# Side-chain preferences of a nanobody against a bacterial FHA domain-containing protein

A helix-borne glutamine, ringed by hydrogen-bonding nanobody side chains, lies at the centre of the modelled site on the target, a bacterial FHA domain-containing protein. All structures are predicted, and each outcome comes from comparing computed interfaces, not from measurement.

Target sequence: MAHRYKLGKGETCSLLVEEESISPEHAVFIDCGDYLRIEDISKNGTYLVRHSVRRRLTKHVIEPLRNDDVLFFGYMDQAFDVHEIFSQIKAMRLPVGSQRVRCGVHGIIHMENKRCPLCPP

Starting nanobody: QVQLQESGGGLVEAGGSLRLSCLGSGLPSNFKDTGWFRQAPGKEREFVASIGNRSSLKNYADSVKGRFTISRDNAKNTVYLQMSSLKPEDTAVYYCAGWDDDGLYVWGQGTQVTVSS

Computed backbone of the complex, before any changes:
Amino acid sequence: MAHRYKLGKGETCSLLVEEESISPEHAVFIDCGDYLRIEDISKNGTYLVRHSVRRRLTKHVIEPLRNDDVLFFGYMDQAFDVHEIFSQIKAMRLPVGSQRVRCGVHGIIHMENKRCPLCPP
Amino acid sequence: QVQLQESGGGLVEAGGSLRLSCLGSGLPSNFKDTGWFRQAPGKEREFVASIGNRSSLKNYADSVKGRFTISRDNAKNTVYLQMSSLKPEDTAVYYCAGWDDDGLYVWGQGTQVTVSS
């Protein structure tokens, strides 16, 4: 089942952006596992930059995103990298014991449920 | 040495407030996002809140929305979790974590928050 995440300044949004030009419910992100889809539902628009080409998304049309896409919401000058949005969404659903972790002492990558091989037992 | 150090936990009465701090040191430049997770006895660790480094994007679990606020002070290399209107069900060990775009995590040791009725 694909999970949906609302972005906006309203209290119902899990992805919160507190800016005047942002709608209370501005966009919906759909987590498709390896990529995101987006639906613009805003008053002031959502803008996609891909390969240096900027275009306004069609309101209420669901489109796939690439991880190297950049989004702009409303009249904001701040860019939102899709890969950062995606990593934030994945953190909200992080399963226990299955992710890779970096040891805070040694920097070795290991599974969360395994000891860092350089840490003493 | 890369580490995250939580502080600010303790015992507080229901309805009270606490502010947790997460001090980061030695984090690689690609560990930009920071968040808070919690684990109560007998339960799985769950997401609480996160903050993006560049986008200022903030996320909250439904169970804490409106009561908790995440913020960052870049000058102090610290991320805060301001907890208000605390309930006994907020009792847990709170963990700070940082992660990169590849889903690689660094975790702090945890700080205990206990909310008495």

Numbering is sequential along each chain, not by an antibody scheme. The glutamine is target Q88, and its helix meets all three binder CDR loops. CDR2 also pairs with the target strand at L16, while CDR3 runs along target R100 to R102. Each step mutates the template, meaning the best nanobody so far.

## Step 1. L57W and D102Y

With L57W in CDR2 and D102Y in CDR3, the design ranks about the same, and the template stays. Tryptophan keeps leucine's packing against target I85 and Q88 and trades L15 for F80, while binder S55 loses its contacts. Position 102 still bonds to target R100 through its backbone, which may explain its tolerance of tyrosine.

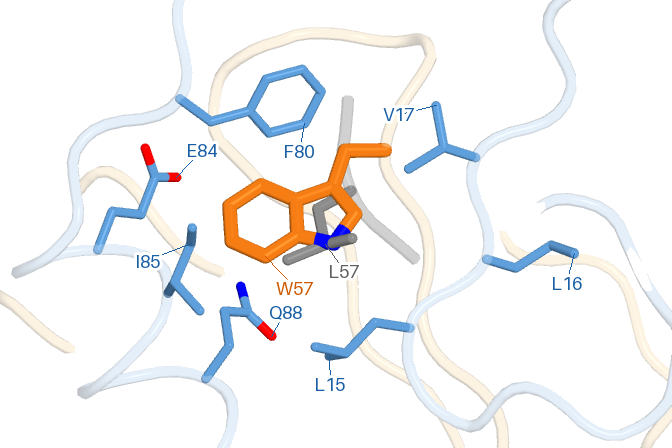
L57W near target L15, F80, I85 and Q88, with the old side chain gray, the new one orange and target residues blue. These views use one predicted model apiece and draw its polar contacts as dashes; some don't hold up in repeat predictions, and the text doesn't count them.

## Step 2. L104F and Y105R

The CDR3 mutations L104F and Y105R make a far poorer predicted binder and are dropped. In the template, L104 rests against target R100, V101, R102 and I109, while binder Y105 covers target L94 and Q99 and pairs its backbone with the strand. The variant cannot be placed reliably, so disruption of this packing is only an inference.

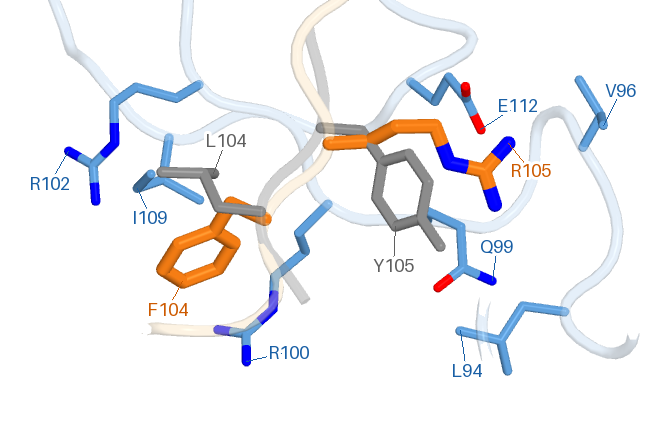
L104F and Y105R beside target L94, Q99, R100, R102 and I109.

## Step 3. D33E and G52S

D33E in CDR1 and G52S in CDR2 leave predicted affinity essentially unchanged, and neither is adopted. Glutamate replaces aspartate's hydrogen bonds to target S87 and Q88 with packing on Q88, but still holds a negative charge near target E84. Binder S52, like the glycine, only grazes the helix.

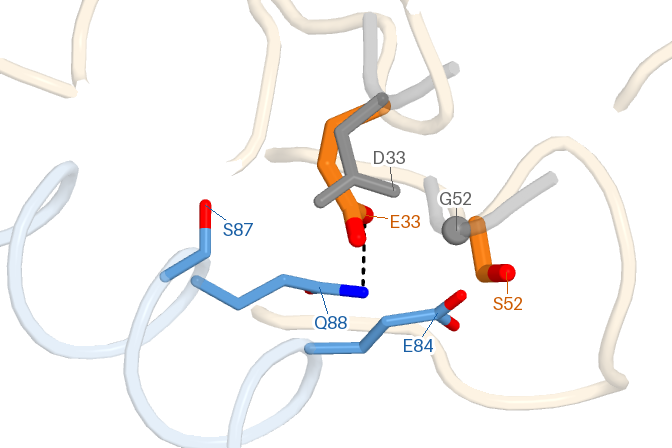
D33E and G52S facing target E84, S87 and Q88.

## Step 4. L57N and Y105F

On combining L57N with Y105F, predicted affinity falls steeply, and the template is retained. No dependable pose emerges. Polar asparagine plausibly suits target L15 and I85 less well than leucine does, though the loss of the binder's Y105 hydroxyl may also contribute.

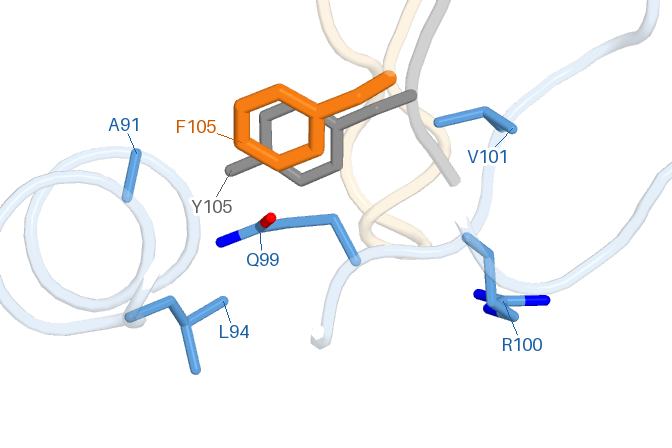
Y105F near target A91, L94, Q99 and R100.

## Step 5. W99I and D101R

The CDR3 pair W99I and D101R ranks far worse and is discarded. Template W99 lies against target A91, and template D101 hydrogen-bonds to target H83. The variant's placement is uncertain, and either the missing indole ring or the reversed charge could be responsible.

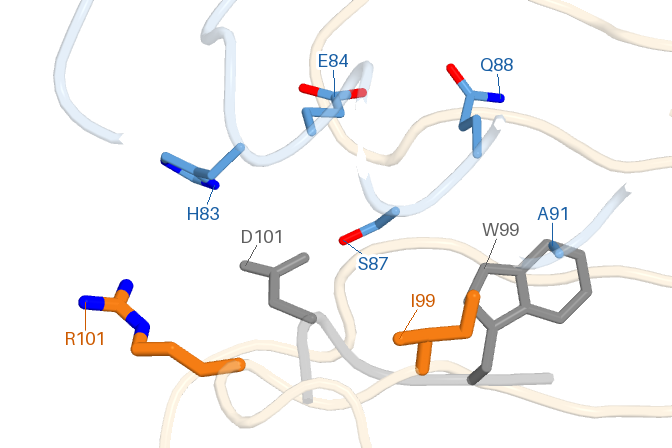
W99I and D101R along target H83, E84, S87 and A91.

## Step 6. S55N and Y105L

S55N in CDR2 with Y105L yields a much poorer predicted binder, so the template stands. Binder S55 originally touches target F80 and bonds to E84, but the new contacts cannot be assigned with confidence. Leucine may be a poor substitute for the flat tyrosine ring against target L94 and Q99, although its effect is not isolated.

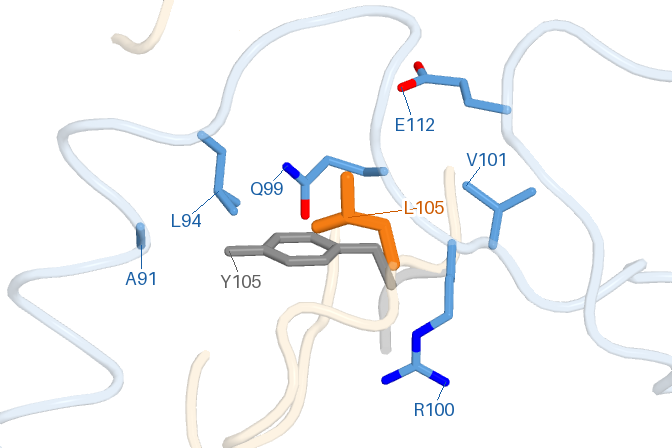
Y105L beside target A91, L94, Q99 and R100.

## Step 7. L57R and W99L

L57R and W99L together lower predicted affinity sharply and are not kept. Again the complex is not reliably modelled. In the template's pose, arginine would bring a charge to the nonpolar target residues L15 and I85, and leucine would offer target A91 less surface than tryptophan.

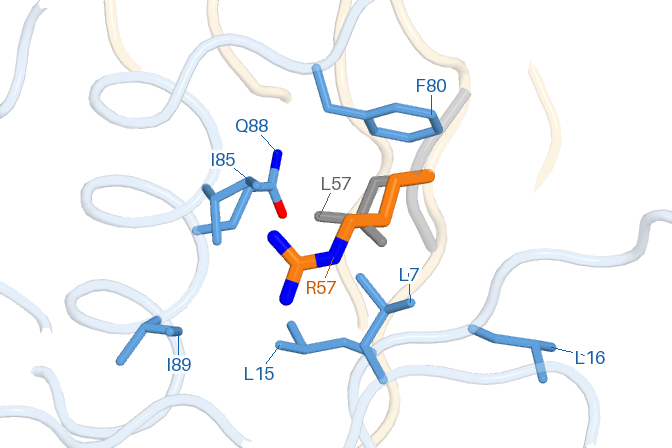
L57R, laid onto the earlier design's pose, among target L15, F80, I85 and Q88.

## Step 8. D33N and R54H

With D33N and the CDR2 mutation R54H, the design ranks better and becomes the template. Asparagine keeps the hydrogen bond to target Q88 and removes the like charge beside target E84, while binder W99 takes over the bond to target S87. Histidine gives up arginine's salt bridge to target D81, but its backbone bonds to E84 as well as Q78. Relief of repulsion would fit the neutral result in step 3, where the charge remained, but neither mutation is tested alone.

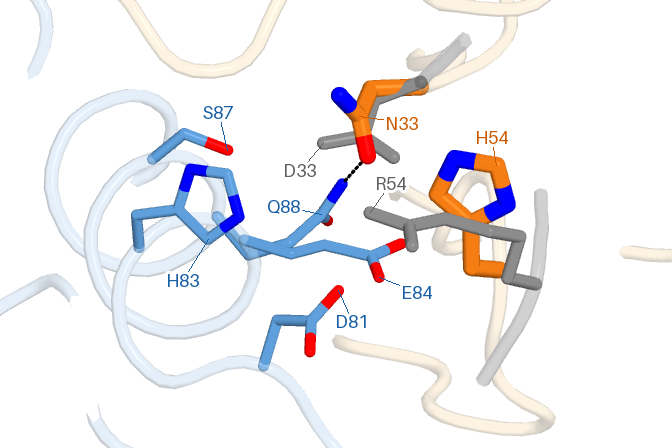
D33N and R54H near target D81, E84, S87 and Q88.

## Step 9. D101E and Y105T

A variant carrying D101E and Y105T ranks far worse and is set aside. Glutamate preserves the hydrogen bond to target H83. Threonine still pairs with the target strand through its backbone, but both it and binder F37 lose contact with target L94. Uncovering that leucine seems the likelier cost.

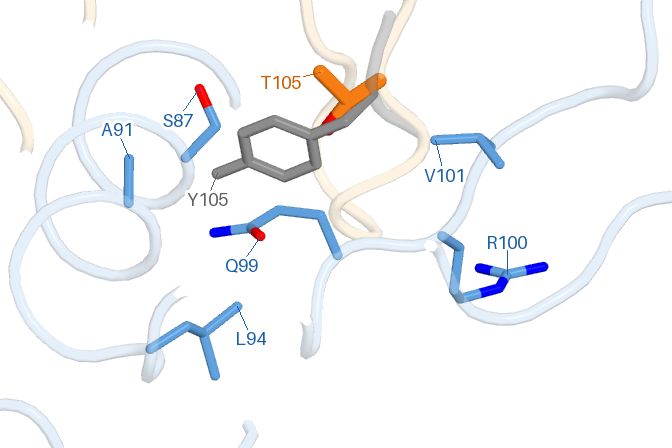
Y105T near target A91, L94, Q99 and R100.

## Step 10. S56W and D101Q

After S56W in CDR2 and D101Q, predicted affinity rises, and both enter the template. Where serine hydrogen-bonded only to target Q78, tryptophan spreads across target E18, E19, M76, Q78 and F80. Glutamine stays against target H83 and removes another negative charge near E84. The broader packing is an appealing explanation, though the two effects cannot be separated.

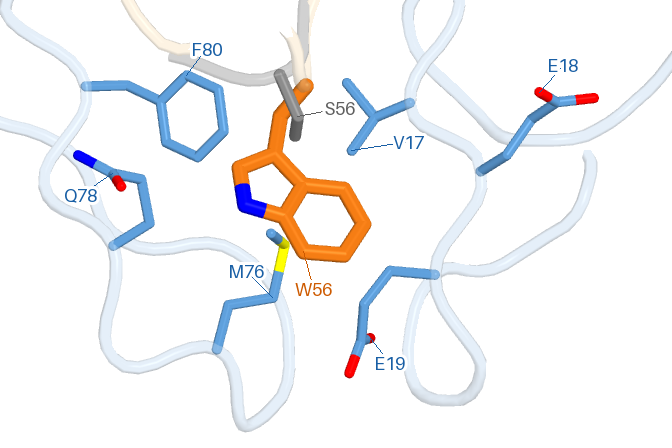
S56W with target E18, E19, M76, Q78 and F80.

## Step 11. G52S and S55G

G52S and S55G give a better predicted binder and are carried forward. The contacts do not explain this: position 52 only brushes target Q88, and position 55 has no lasting target contact before or after. Glycine might ease the loop's turn beside binder W56, but that is conjecture.

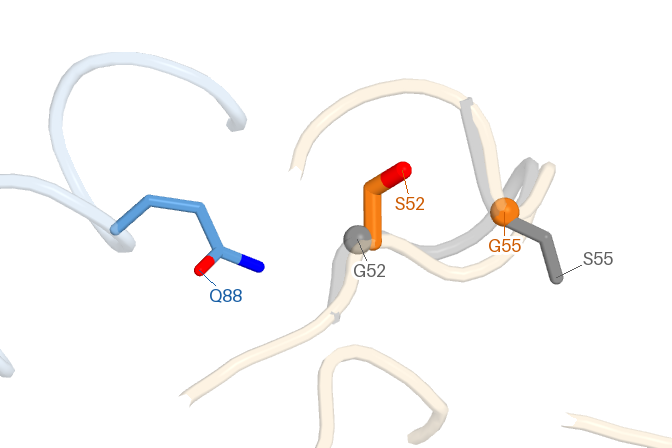
G52S and S55G shown with target Q88.

## Step 12. H54S and Y105F

Pairing H54S with Y105F makes a poorer predicted binder, leaving the template in place. Serine loses histidine's packing on target Q78 and F80. Phenylalanine keeps target L94 and Q99 and reaches A91, which binder F47 releases. Losing the histidine ring may account for the decline. Because Y105F allows a defined pose here, L57N also looks the likelier source of disruption in step 4.

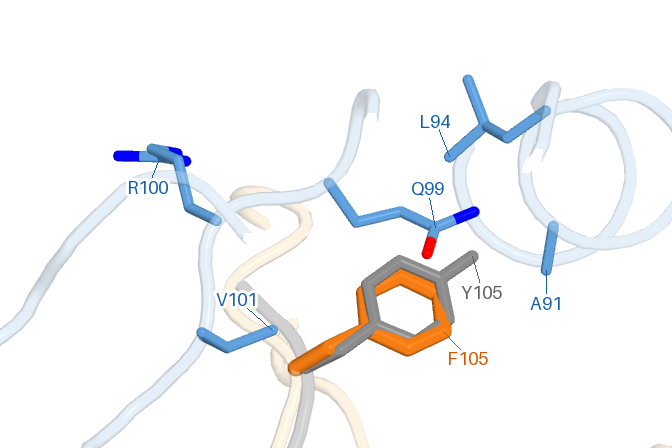
Y105F against target A91, L94, Q99 and R100.

## Step 13. S52I and Y105K

With S52I and Y105K, predicted affinity falls a long way, and both are rejected. Lysine hydrogen-bonds to target Q99 and maintains backbone pairing, but lacks tyrosine's packing on L94. Isoleucine now presses on target E84, while the bonds from binder I51 and W99 to the helix disappear. Crowding at 52 and loss of the ring at 105 may both matter.

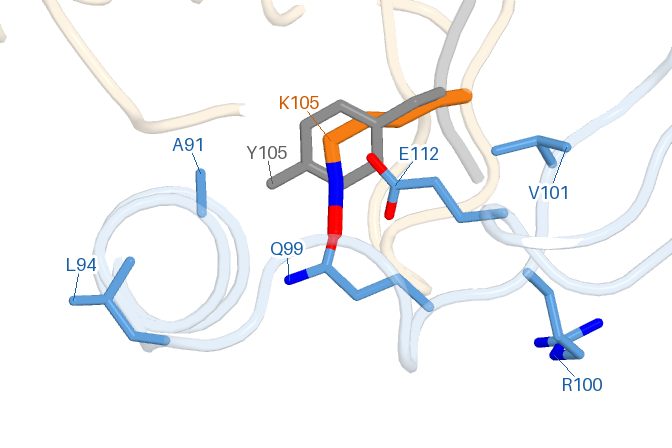
Y105K beside target L94, Q99, R100 and E112.

## Step 14. L104P and Y105F

The combination of L104P and Y105F ranks worse and is not retained. Proline keeps leucine's contacts with target R100 and I109 but loses V101 and R102, and phenylalanine here no longer reaches target L94. Proline's short, rigid ring probably fits this strand-pairing segment less well.

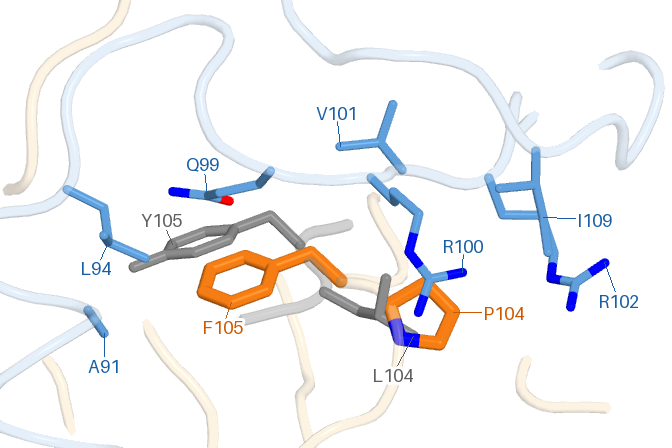
L104P and Y105F along target L94, R100, V101, R102 and I109.

## Step 15. S50R and G103S

S50R in CDR2 and G103S in CDR3 produce a far poorer predicted binder, and the template holds. Serine's hydrogen bond to target Q88 gives way to an arginine that bonds to that residue's backbone and lies across Q88 and A91. Binder F47 loses target A91 and M92, and binder I51 loses its bond to Q88. Position 103 has little contact either way, suggesting that arginine's bulk displaces its neighbours.

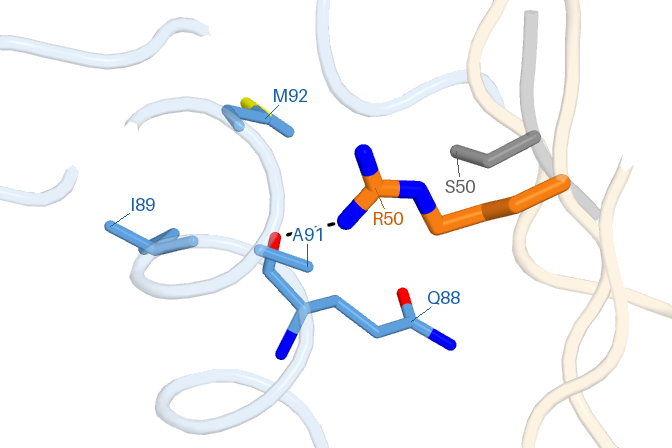
S50R facing target Q88, A91 and M92.

## Step 16. I51T and D102P

When I51T in CDR2 accompanies D102P, predicted affinity falls, and neither is kept. Threonine preserves the backbone bond to target Q88. Proline gains packing on target S87 and K90, but binder positions 102 and 105 both lose their backbone bonds to target R100. Since tyrosine was tolerated at 102, proline's constrained backbone, which lacks an amide hydrogen, is the probable cause.

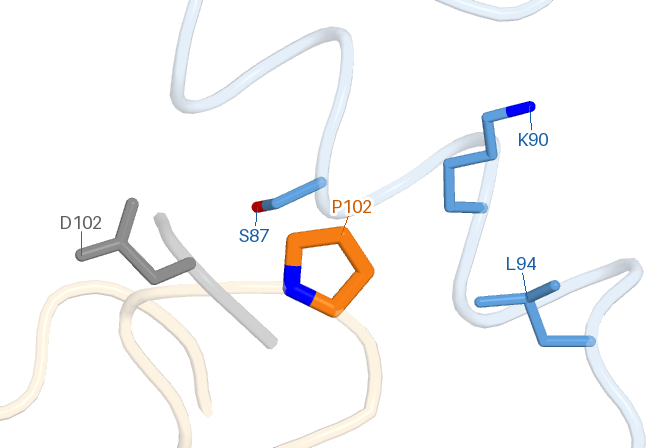
D102P near target S87, K90 and L94, with the old binder laid onto the new pose.

## Step 17. Q101Y and L104Y

Q101Y with L104Y ranks about level with the template, which is unchanged. Binder Y101 packs on target H83 and E84 without glutamine's hydrogen bond, while binder Y104 gives up leucine's strand packing and only skims target I109. New contacts from binder N33, E44 and N53 may offset these losses.

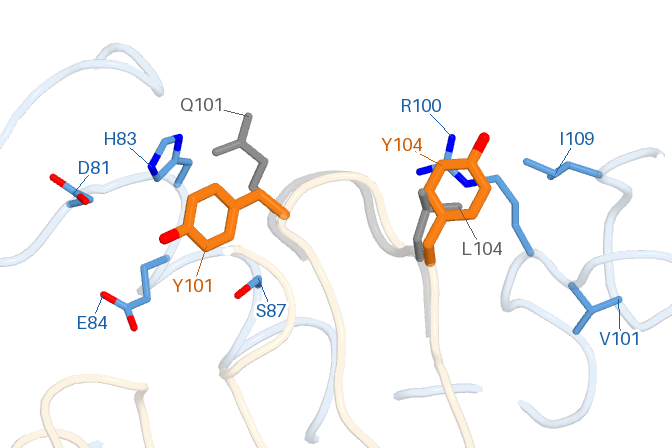
Q101Y and L104Y with target H83, E84, R100 and I109.

## The final design and what the target wants

The best design is the template from step 11, which carries D33N, G52S, R54H, S55G, S56W and D101Q. It ranks far better than the starting nanobody, and its interface is predicted with confidence.

Final nanobody: QVQLQESGGGLVEAGGSLRLSCLGSGLPSNFKNTGWFRQAPGKEREFVASISNHGWLKNYADSVKGRFTISRDNAKNTVYLQMSSLKPEDTAVYYCAGWDQDGLYVWGQGTQVTVSS

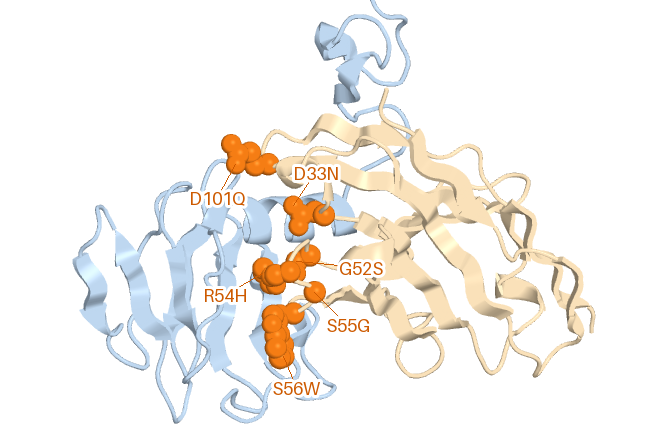
The final complex, with the target pale blue, the binder pale orange and side chains that differ from the start as orange spheres.

Because all mutations come in pairs, preferences at single positions are inferences. Along the target helix, the predictions favor neutral hydrogen-bonding groups: binder N33, S50 and N59 around target Q88, and binder Q101 at target H83. The binder's aromatic F47 and W99 cover target A91, and both variants lacking W99 rank far worse.

In CDR2, the predictions favor rings at 54 and 56 over target Q78 and F80, small residues at 52 and 55, and a hydrophobic side chain at 57 against target I85. In CDR3, they favor a backbone free to bond with target R100, and tyrosine at 105 over target L94. Every variant lacking that tyrosine ranks worse, and far worse whenever the replacement is not aromatic. Leucine fits well at 104, although its packing appears replaceable.

The predictions weigh against negative charge near target E84, bulk at binder 50 or 52, polar or charged side chains at binder 57, and proline at binder 102 or 104.